# Substitutions in a nanobody directed at an HTH hxlR-type domain-containing protein

The target is an HTH hxlR-type domain-containing protein from Bacteroidota.

Target sequence: MAKDFSKKKLCTDRCPLRIVMDRFGDKWSILIIMALSENGIMRFNELSTCIDGISLKVLSSTLRALEEDGFITRTVYPEVPPRVEYELSSIGHEMVPYIKEISEWAIRNFRTKLL

Starting nanobody, numbered sequentially along the chain: EVQLVESGGGLVQPGGSLRLSCAASGRTSKLYAMAWYRQAPGKGRELVAGITRNGRTKYADSVKGRFTISRDNAKNTLYLQMNSLRPEDTAVYYCAALRQFVFLDLLKYEILFDYWGQGTLVTVSS

Computed backbone of the complex, before any changes:
Amino acid sequence: MAKDFSKKKLCTDRCPLRIVMDRFGDKWSILIIMALSENGIMRFNELSTCIDGISLKVLSSTLRALEEDGFITRTVYPEVPPRVEYELSSIGHEMVPYIKEISEWAIRNFRTKLL
Amino acid sequence: EVQLVESGGGLVQPGGSLRLSCAASGRTSKLYAMAWYRQAPGKGRELVAGITRNGRTKYADSVKGRFTISRDNAKNTLYLQMNSLRPEDTAVYYCAALRQFVFLDLLKYEILFDYWGQGTLVTVSS
């Protein structure tokens, strides 16, 4: 989606910025994107183990939301039982540098206030 | 919950080698990453090397090619093999561990680490 944000438009229904803000506002979405960025293709149980504290219900619903919004790709292999794998889409990969920059900014600016 | 104990520090001549060990005990199965930090007199602590659960590593530029981080999961022990030591490597070396997943590049930020050892002194002097 190539949109010129320098032109001031009111953000309304289905605004691309709202979709991004929904994912940035959800720590589980960010953690899943980070895990897939660092580890590549992962299965559900691997993600569950990687992300400390996430419930299986929350992991499942968050993966569904990420797939629906186009940040990840879910692939089902017809084995017995079926193997399901997750990986970042190209848009998911493009989001990673922004997550890193915000993380570093937060570390610089807020760590002393949290102590 | 997690305790880290370093050993292996000492006095060594320039060009020499040392191997540091960090024994981890407690709830170590939830650790995402472990790292070696060092603090020279009058300076802040800095990352020397880090290693993640799946074996990815990061090194400070000043130690690349000379130091190797590794761990033995069966013994819950982190190692730092230090070769070609220089006087500027003189510091107290700390073992640190982190529970929460972060990008490998962020292991340079000490505030993210949950557990710290007491440190072991390495002196490189003729």

All structures and effects on binding are computed estimates, presumably reasonable, but none has been measured.

Mutant 1. The template, meaning the best design so far, is initially the starting nanobody, and it receives p.Arg53Asn + p.Arg99His + p.Phe101Val. Binder Arg53 grazes target Thr49 and Cys50, Arg99 forms a salt bridge with target Asp52, and Phe101 rests against target Met34, Ala35, Glu38 and Cys50. Versus the template, the mutant is predicted to bind worse. It has no reliable pose, and the three effects cannot be separated.

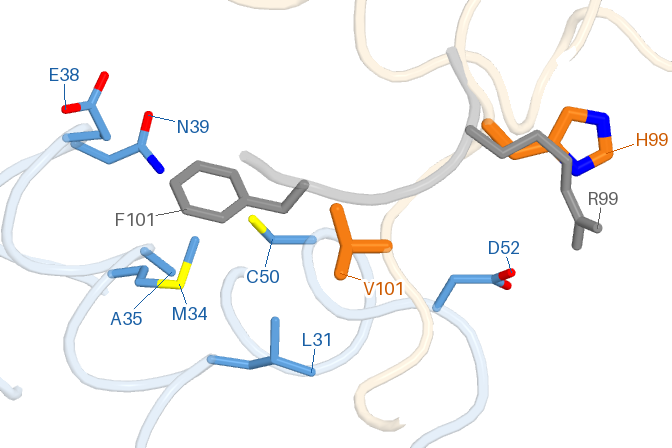
Binder p.Phe101Val and p.Arg99His overlaid on the template pose near target Met34, Cys50 and Asp52, with old side chains gray, new ones orange and target residues blue. Throughout, dashed lines are the polar contacts of just the one model drawn; the text follows the consensus of the predictions, so the two can differ.

Mutant 2. Substitution p.Gln100Pro alters a CDR3 residue in marginal contact with target Leu31. Introducing it decreases predicted affinity. The binder cannot be placed with confidence; proline may restrict the backbone unfavorably at this point in the loop.

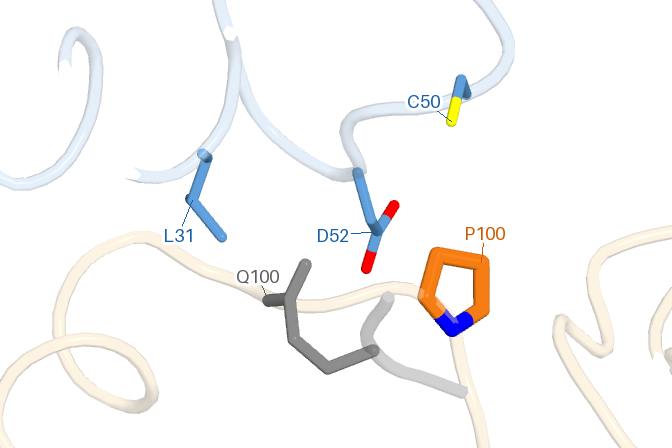
Binder p.Gln100Pro overlaid on the template pose near target Leu31, Cys50 and Asp52.

Mutant 3. Substitution p.Phe101Arg replaces the CDR3 ring lying against target Met34, Ala35, Glu38 and Cys50. With the template as the baseline, it lowers modelled affinity. The new contacts are uncertain, but a long, charged side chain probably suits this largely nonpolar patch poorly.

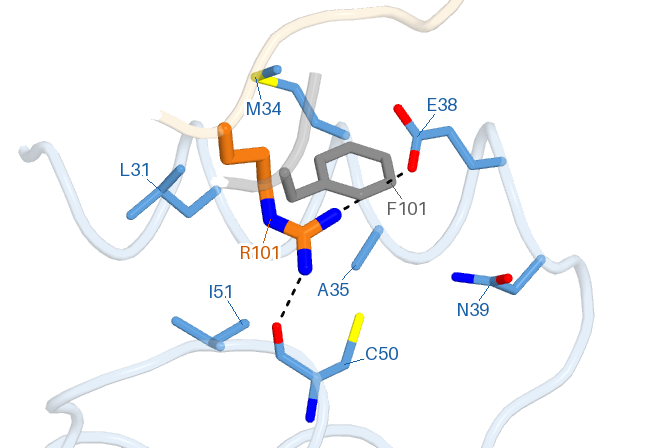
Binder p.Phe101Arg with target Met34, Ala35, Glu38 and Cys50.

Mutant 4. Substitution p.Tyr109Asn replaces a CDR3 tyrosine that hydrogen-bonds to target Glu104 and lies against both Glu104 and Ile107. Predicted binding is down relative to the template. No dependable pose emerges; asparagine is plausibly too short to supply the same bond and packing.

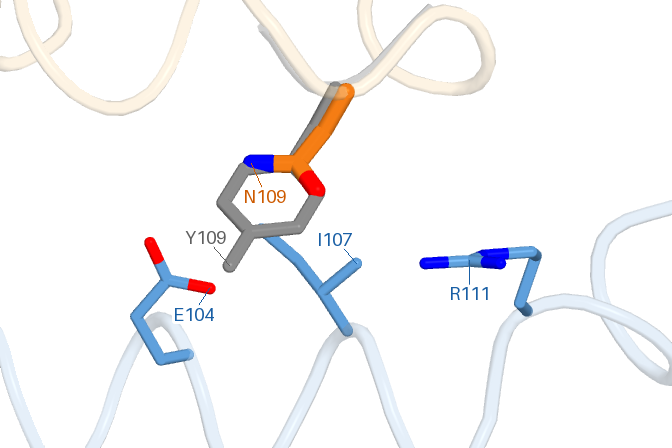
Binder p.Tyr109Asn with target Glu104, Ile107 and Arg111.

Mutant 5. The substitutions are p.Arg56Tyr + p.Phe101Lys + p.Ile111Phe. Binder Arg56, in CDR2, forms a salt bridge with target Glu38 and hydrogen-bonds to its backbone, Phe101 covers the patch around target Ala35, and Ile111 touches target Arg111. The mutant is expected to bind worse than the template. Its placement is unresolved, although loss of the salt bridge and added charge at a nonpolar patch could both contribute.

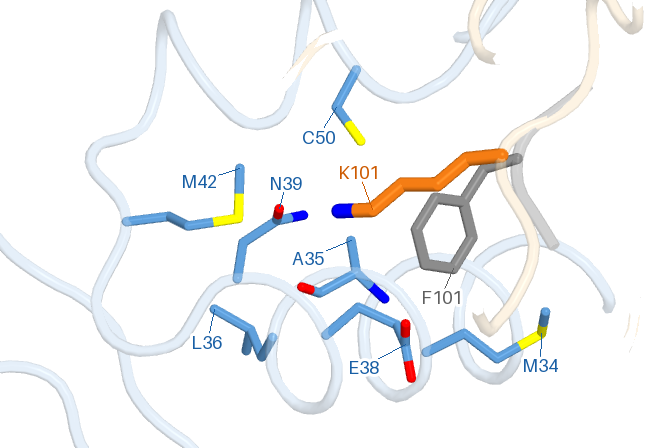
Binder p.Phe101Lys overlaid on the template pose near target Met34, Ala35 and Glu38.

Mutant 6. This mutant combines p.Lys30Ile + p.Asn54Ser + p.Phe101Tyr. Binder Lys30, in CDR1, brushes target Asp52, Asn54 in CDR2 hydrogen-bonds to target Asn39, and Phe101 sits by target Ala35 and Cys50. Introducing the set decreases computed affinity. Without a trustworthy pose, the contacts offer no explanation.

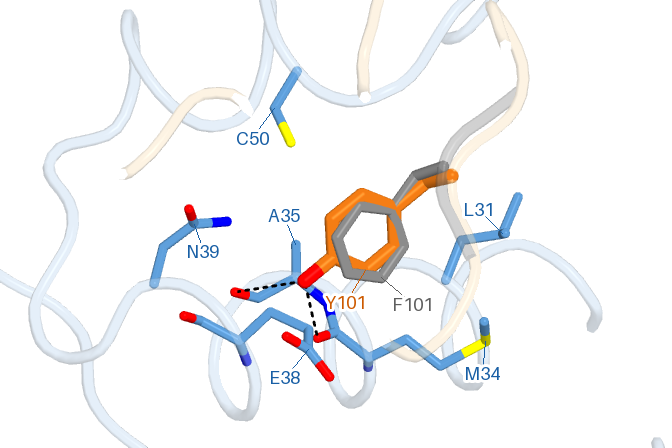
Binder p.Phe101Tyr with target Met34, Ala35, Glu38 and Cys50.

Mutant 7. Substitution p.Tyr109Lys exchanges the ring beside target Glu104 and Ile107 for a flexible cation. Taking the template as the baseline, it lowers predicted affinity. The binding geometry is uncertain, but a possible charge pair with Glu104 apparently does not make up for the tyrosine.

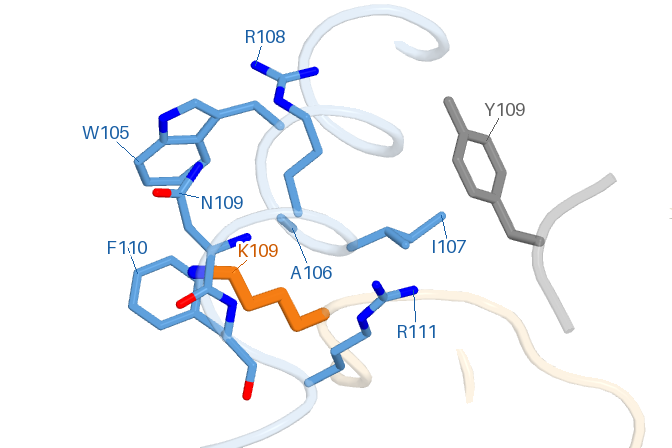
Binder p.Tyr109Lys overlaid on the template pose near target Ile107 and Arg111.

Mutant 8. The substitutions are p.Phe103Glu + p.Ile111Phe + p.Leu112Val, all in CDR3. Binder Phe103 contacts target Met34, Glu38, Val96, Ile99 and Lys100, while Ile111 and Leu112 meet target Arg111 and Ile107, respectively. Modelled binding is down against the template. No pose is well supported; a carboxylate in the partly hydrophobic site beside target Glu38 is one possible cause.

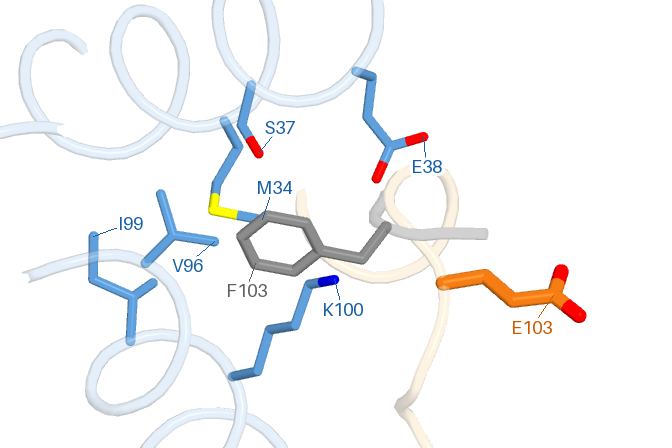
Binder p.Phe103Glu with target Met34, Glu38, Val96, Ile99 and Lys100.

Mutant 9. The set p.Phe101Asp + p.Phe103Leu + p.Asp105Gly replaces both binder rings adjoining target Met34 and Glu38, along with an aspartate that pairs with target Lys100. Versus the template, it is predicted to bind worse. The complex is not confidently modelled, and no single substitution can be blamed.

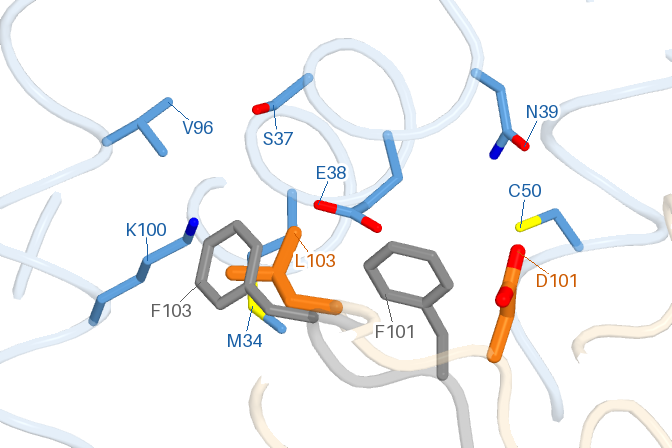
Binder p.Phe103Leu and p.Phe101Asp overlaid on the template pose near target Met34, Glu38, Cys50 and Val96.

Mutant 10. The set p.Asn54Met + p.Arg56Lys + p.Tyr109Lys changes the binder's hydrogen-bond partners for target Asn39, Glu38 and Glu104, respectively. Introducing it decreases expected affinity. New contacts cannot be assigned, though p.Tyr109Lys is unfavorable alone and probably contributes.

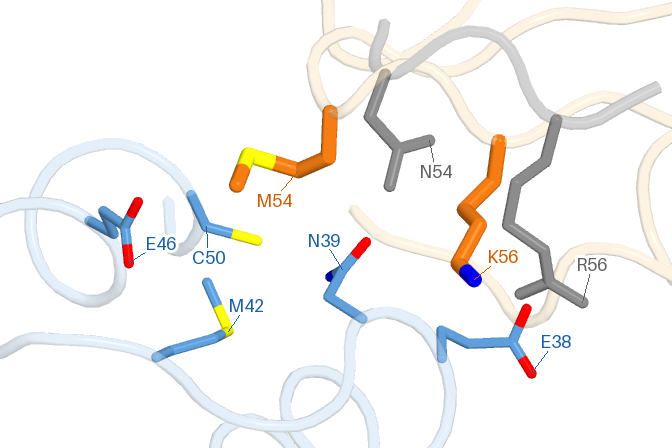
Binder p.Asn54Met and p.Arg56Lys with target Glu38, Asn39 and Met42.

Mutant 11. Substitution p.Phe101Pro replaces the aromatic ring on target Met34, Ala35, Glu38 and Cys50. With the template, still the starting nanobody, as the baseline, it raises predicted affinity and is carried forward. Binder Pro101 keeps target Ala35 and Cys50 and trades Met34 and Glu38 for Leu31 and Ile51. Elsewhere, binder Tyr32 gains a hydrogen bond to target Asn39 and contact with Cys50, and binder Arg53 bonds to the backbone of target Thr49. The compact, nonpolar proline may both fit this patch and stiffen CDR3, letting neighboring loops approach.

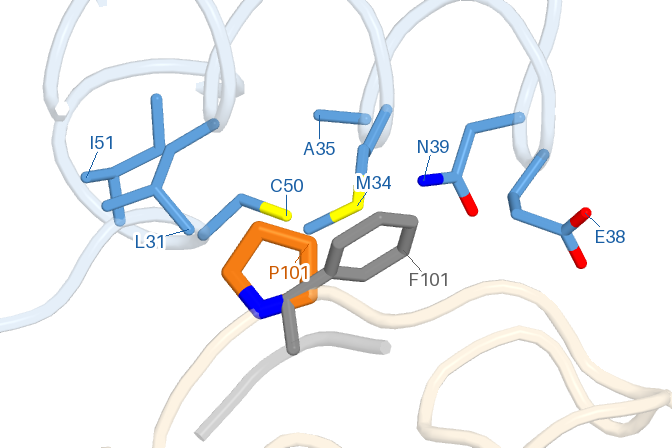
Binder p.Phe101Pro with target Leu31, Ala35, Cys50 and Ile51.

Mutant 12. The substitutions are p.Val102Thr + p.Leu106Gln + p.Ile111Leu. Binder Val102 lightly touches target Met34 and Glu38, Leu106 lies against target Glu104, and Ile111 against target Arg111. Computed binding is sharply down from the template. No reliable pose remains; added polarity in CDR3 might weaken packing, but the cause is not isolated.

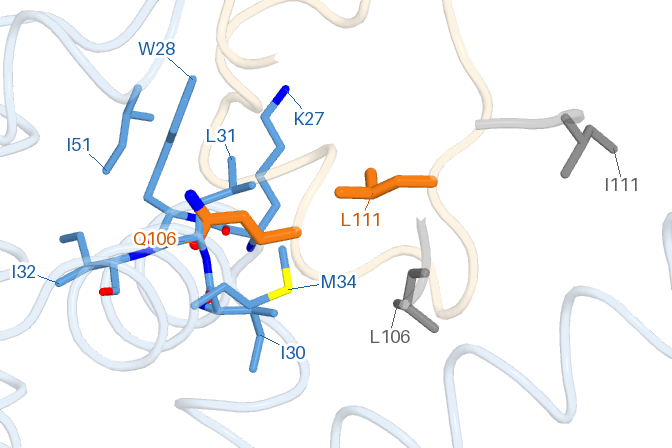
Binder p.Leu106Gln and p.Ile111Leu overlaid on the template pose, with target Trp28, Leu31 and Met34.

Mutant 13. The pair p.Arg56His + p.Tyr109Arg alters the binder arginine paired with target Glu38 and the tyrosine on target Glu104 and Ile107. It is modelled as binding worse than the template. His56 keeps the hydrogen bond to the Glu38 backbone but lacks the salt bridge, while Arg109 forms a salt bridge with Glu104 and still touches Ile107. The new charge pair seemingly fails to offset the combined loss of the old pair and the tyrosine.

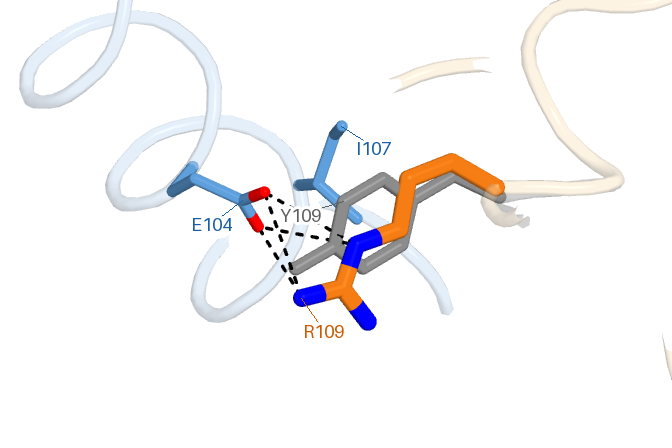
Binder p.Tyr109Arg with target Glu104 and Ile107.

Mutant 14. The substitutions are p.Pro101Ser + p.Leu112Phe. Binder Pro101 sits among target Leu31, Ala35, Cys50 and Ile51, and Leu112 adjoins target Ile107. Introducing the pair greatly decreases predicted affinity. The pose is undetermined; serine may forfeit proline's rigidity and nonpolar fit, or phenylalanine may crowd Ile107.

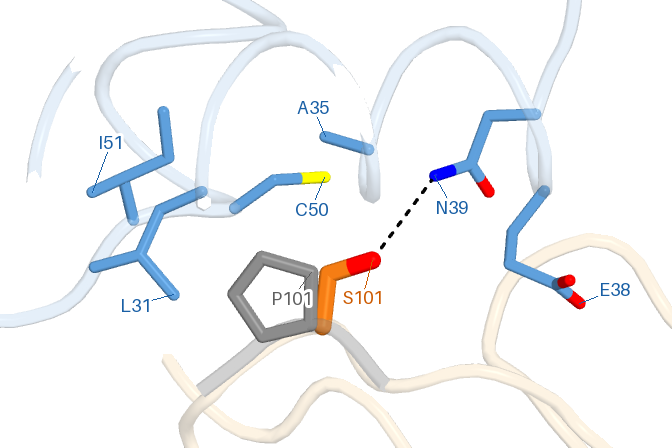
Binder p.Pro101Ser with target Leu31, Ala35, Cys50 and Ile51.

Mutant 15. This mutant combines p.Phe103Leu + p.Leu104His. Binder Phe103 touches target Met34, Glu38, Val96, Ile99 and Lys100, and the Leu104 backbone hydrogen-bonds to target Glu38. From the template baseline, the pair raises modelled affinity, and both substitutions are kept. Leu103 retains those contacts except Ile99. His104 preserves the backbone bond and adds a side-chain hydrogen bond and packing with Glu38, while binder Asn54 settles against target Asn39. Fuller engagement of Glu38 is a plausible reason, although neither substitution is tested alone.

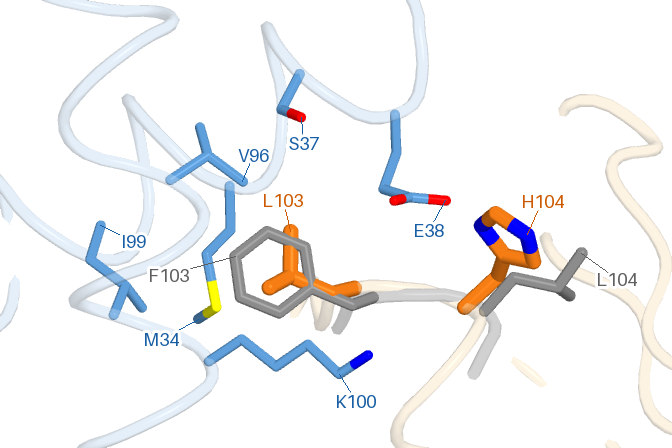
Binder p.Phe103Leu and p.Leu104His with target Met34, Glu38, Val96 and Lys100.

Mutant 16. The substitutions are p.Tyr32Asn + p.Ala33Ser + p.Glu110Asp. Binder Tyr32 hydrogen-bonds to target Asn39 and touches Cys50, whereas binder Ala33 and Glu110 make no persistent target contact. Predicted binding is up, and this mutant becomes the template. Asn32 bonds to the backbone of target Cys50, Asp110 forms a salt bridge with target Arg111, and Ser33 has no steady partner. Binder Asp105 and Leu106 gain packing against target Lys100 and Ser103, respectively, while binder Lys30 loses its contact with target Asp52 and Arg53 its bond to target Thr49. The shorter side chains at 32 and 110 may position their polar groups better, but their effects are not separated.

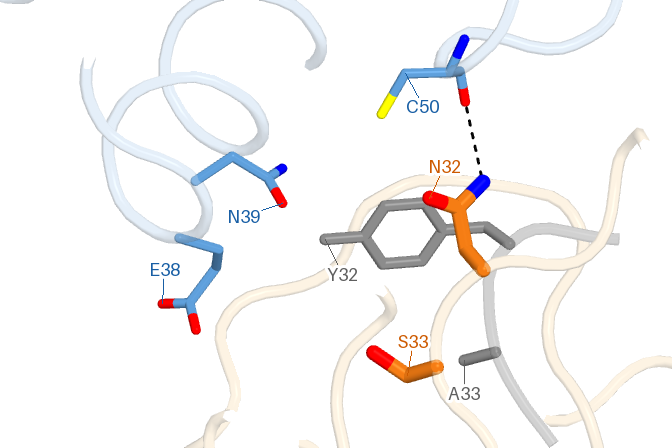
Binder p.Tyr32Asn and p.Ala33Ser with target Glu38, Asn39 and Cys50.

Mutant 17. Substitution p.Tyr109Leu puts an aliphatic side chain in place of the tyrosine that bonds to target Glu104 and covers Ile107. Versus the template, it is predicted to bind far worse. Leu109 touches both residues but makes no hydrogen bond. Binder Lys108 gains a salt bridge with target Glu104, and binder Leu106 and Ile111 reach target Lys100 and Ile107, respectively, without compensating. Together with the asparagine, lysine and arginine mutants, this suggests that the site favors a ring and a hydroxyl in combination.

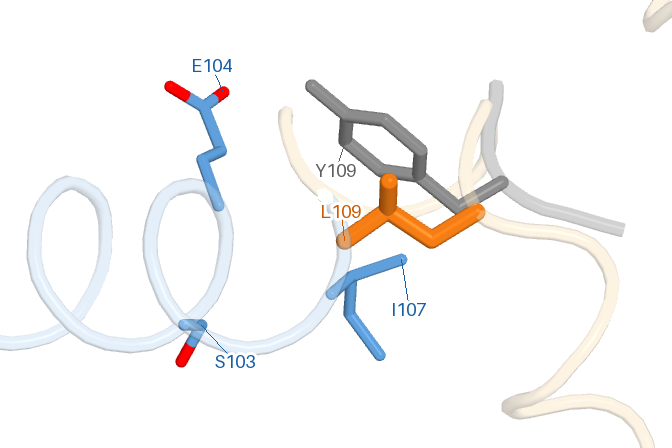
Binder p.Tyr109Leu with target Ser103, Glu104 and Ile107.

Mutant 18. The substitutions are p.Leu103Phe + p.Asp110Gly + p.Ile111Val. Binder Leu103 contacts target Met34, Val96 and Lys100, Asp110 pairs with target Arg111, and Ile111 leans on that same arginine. Introducing the set decreases computed affinity, and the template stands. Phe103 adds target Ser37, Glu38 and Ile99, and Val111 keeps its contact, but Gly110 loses the salt bridge. Packing of binder Asp105 on target Lys100 and of Leu106 on target Ser103 also disappears. These losses may outweigh the broader reach of the ring.

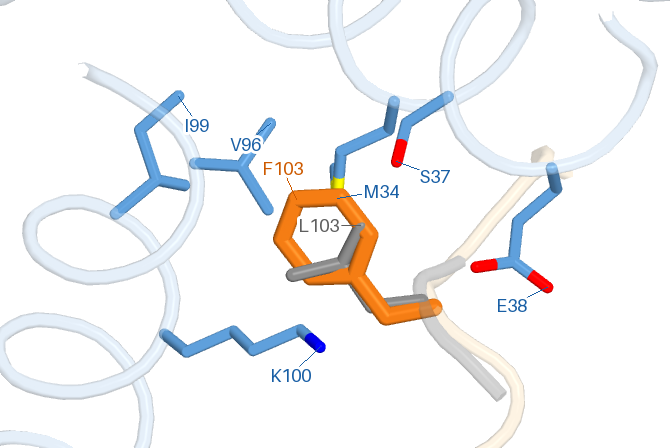
Binder p.Leu103Phe with target Met34, Ser37, Glu38, Val96, Ile99 and Lys100.

The best design is mutant 16, which carries p.Tyr32Asn + p.Ala33Ser + p.Phe101Pro + p.Phe103Leu + p.Leu104His + p.Glu110Asp. It is predicted to bind far better than the starting nanobody, and its interface is modelled with moderate confidence.

Final sequence: EVQLVESGGGLVQPGGSLRLSCAASGRTSKLNSMAWYRQAPGKGRELVAGITRNGRTKYADSVKGRFTISRDNAKNTLYLQMNSLRPEDTAVYYCAALRQPVLHDLLKYDILFDYWGQGTLVTVSS

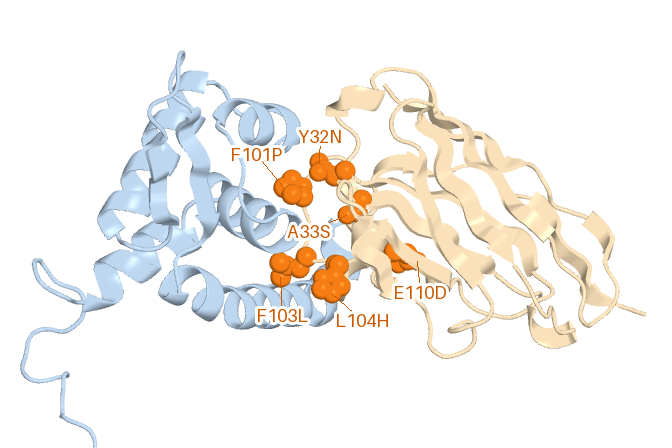
The final complex, with the target pale blue, the binder pale orange and side chains that differ from the start shown as orange spheres.

For this target, the predictions favor an interface carried mainly by CDR3. The clearest preferences, supported by single substitutions, are proline at binder position 101, against target Leu31, Ala35, Cys50 and Ile51, and tyrosine at 109, against target Glu104 and Ile107. Combined substitutions suggest hydrophobic side chains at binder positions 103, 106, 111 and 112, with leucine sufficient at 103 alongside His104.

Around this packing, the predictions favor matched polar partners: binder Arg56 and His104 for target Glu38, Arg99 for target Asp52, Asp110 for target Arg111, and Asn32 for the backbone of target Cys50. They disfavor proline at binder position 100, charge at 101 and every tested replacement of Tyr109. Less certainly, they also disfavor an acid at 103 and removal of the salt bridges.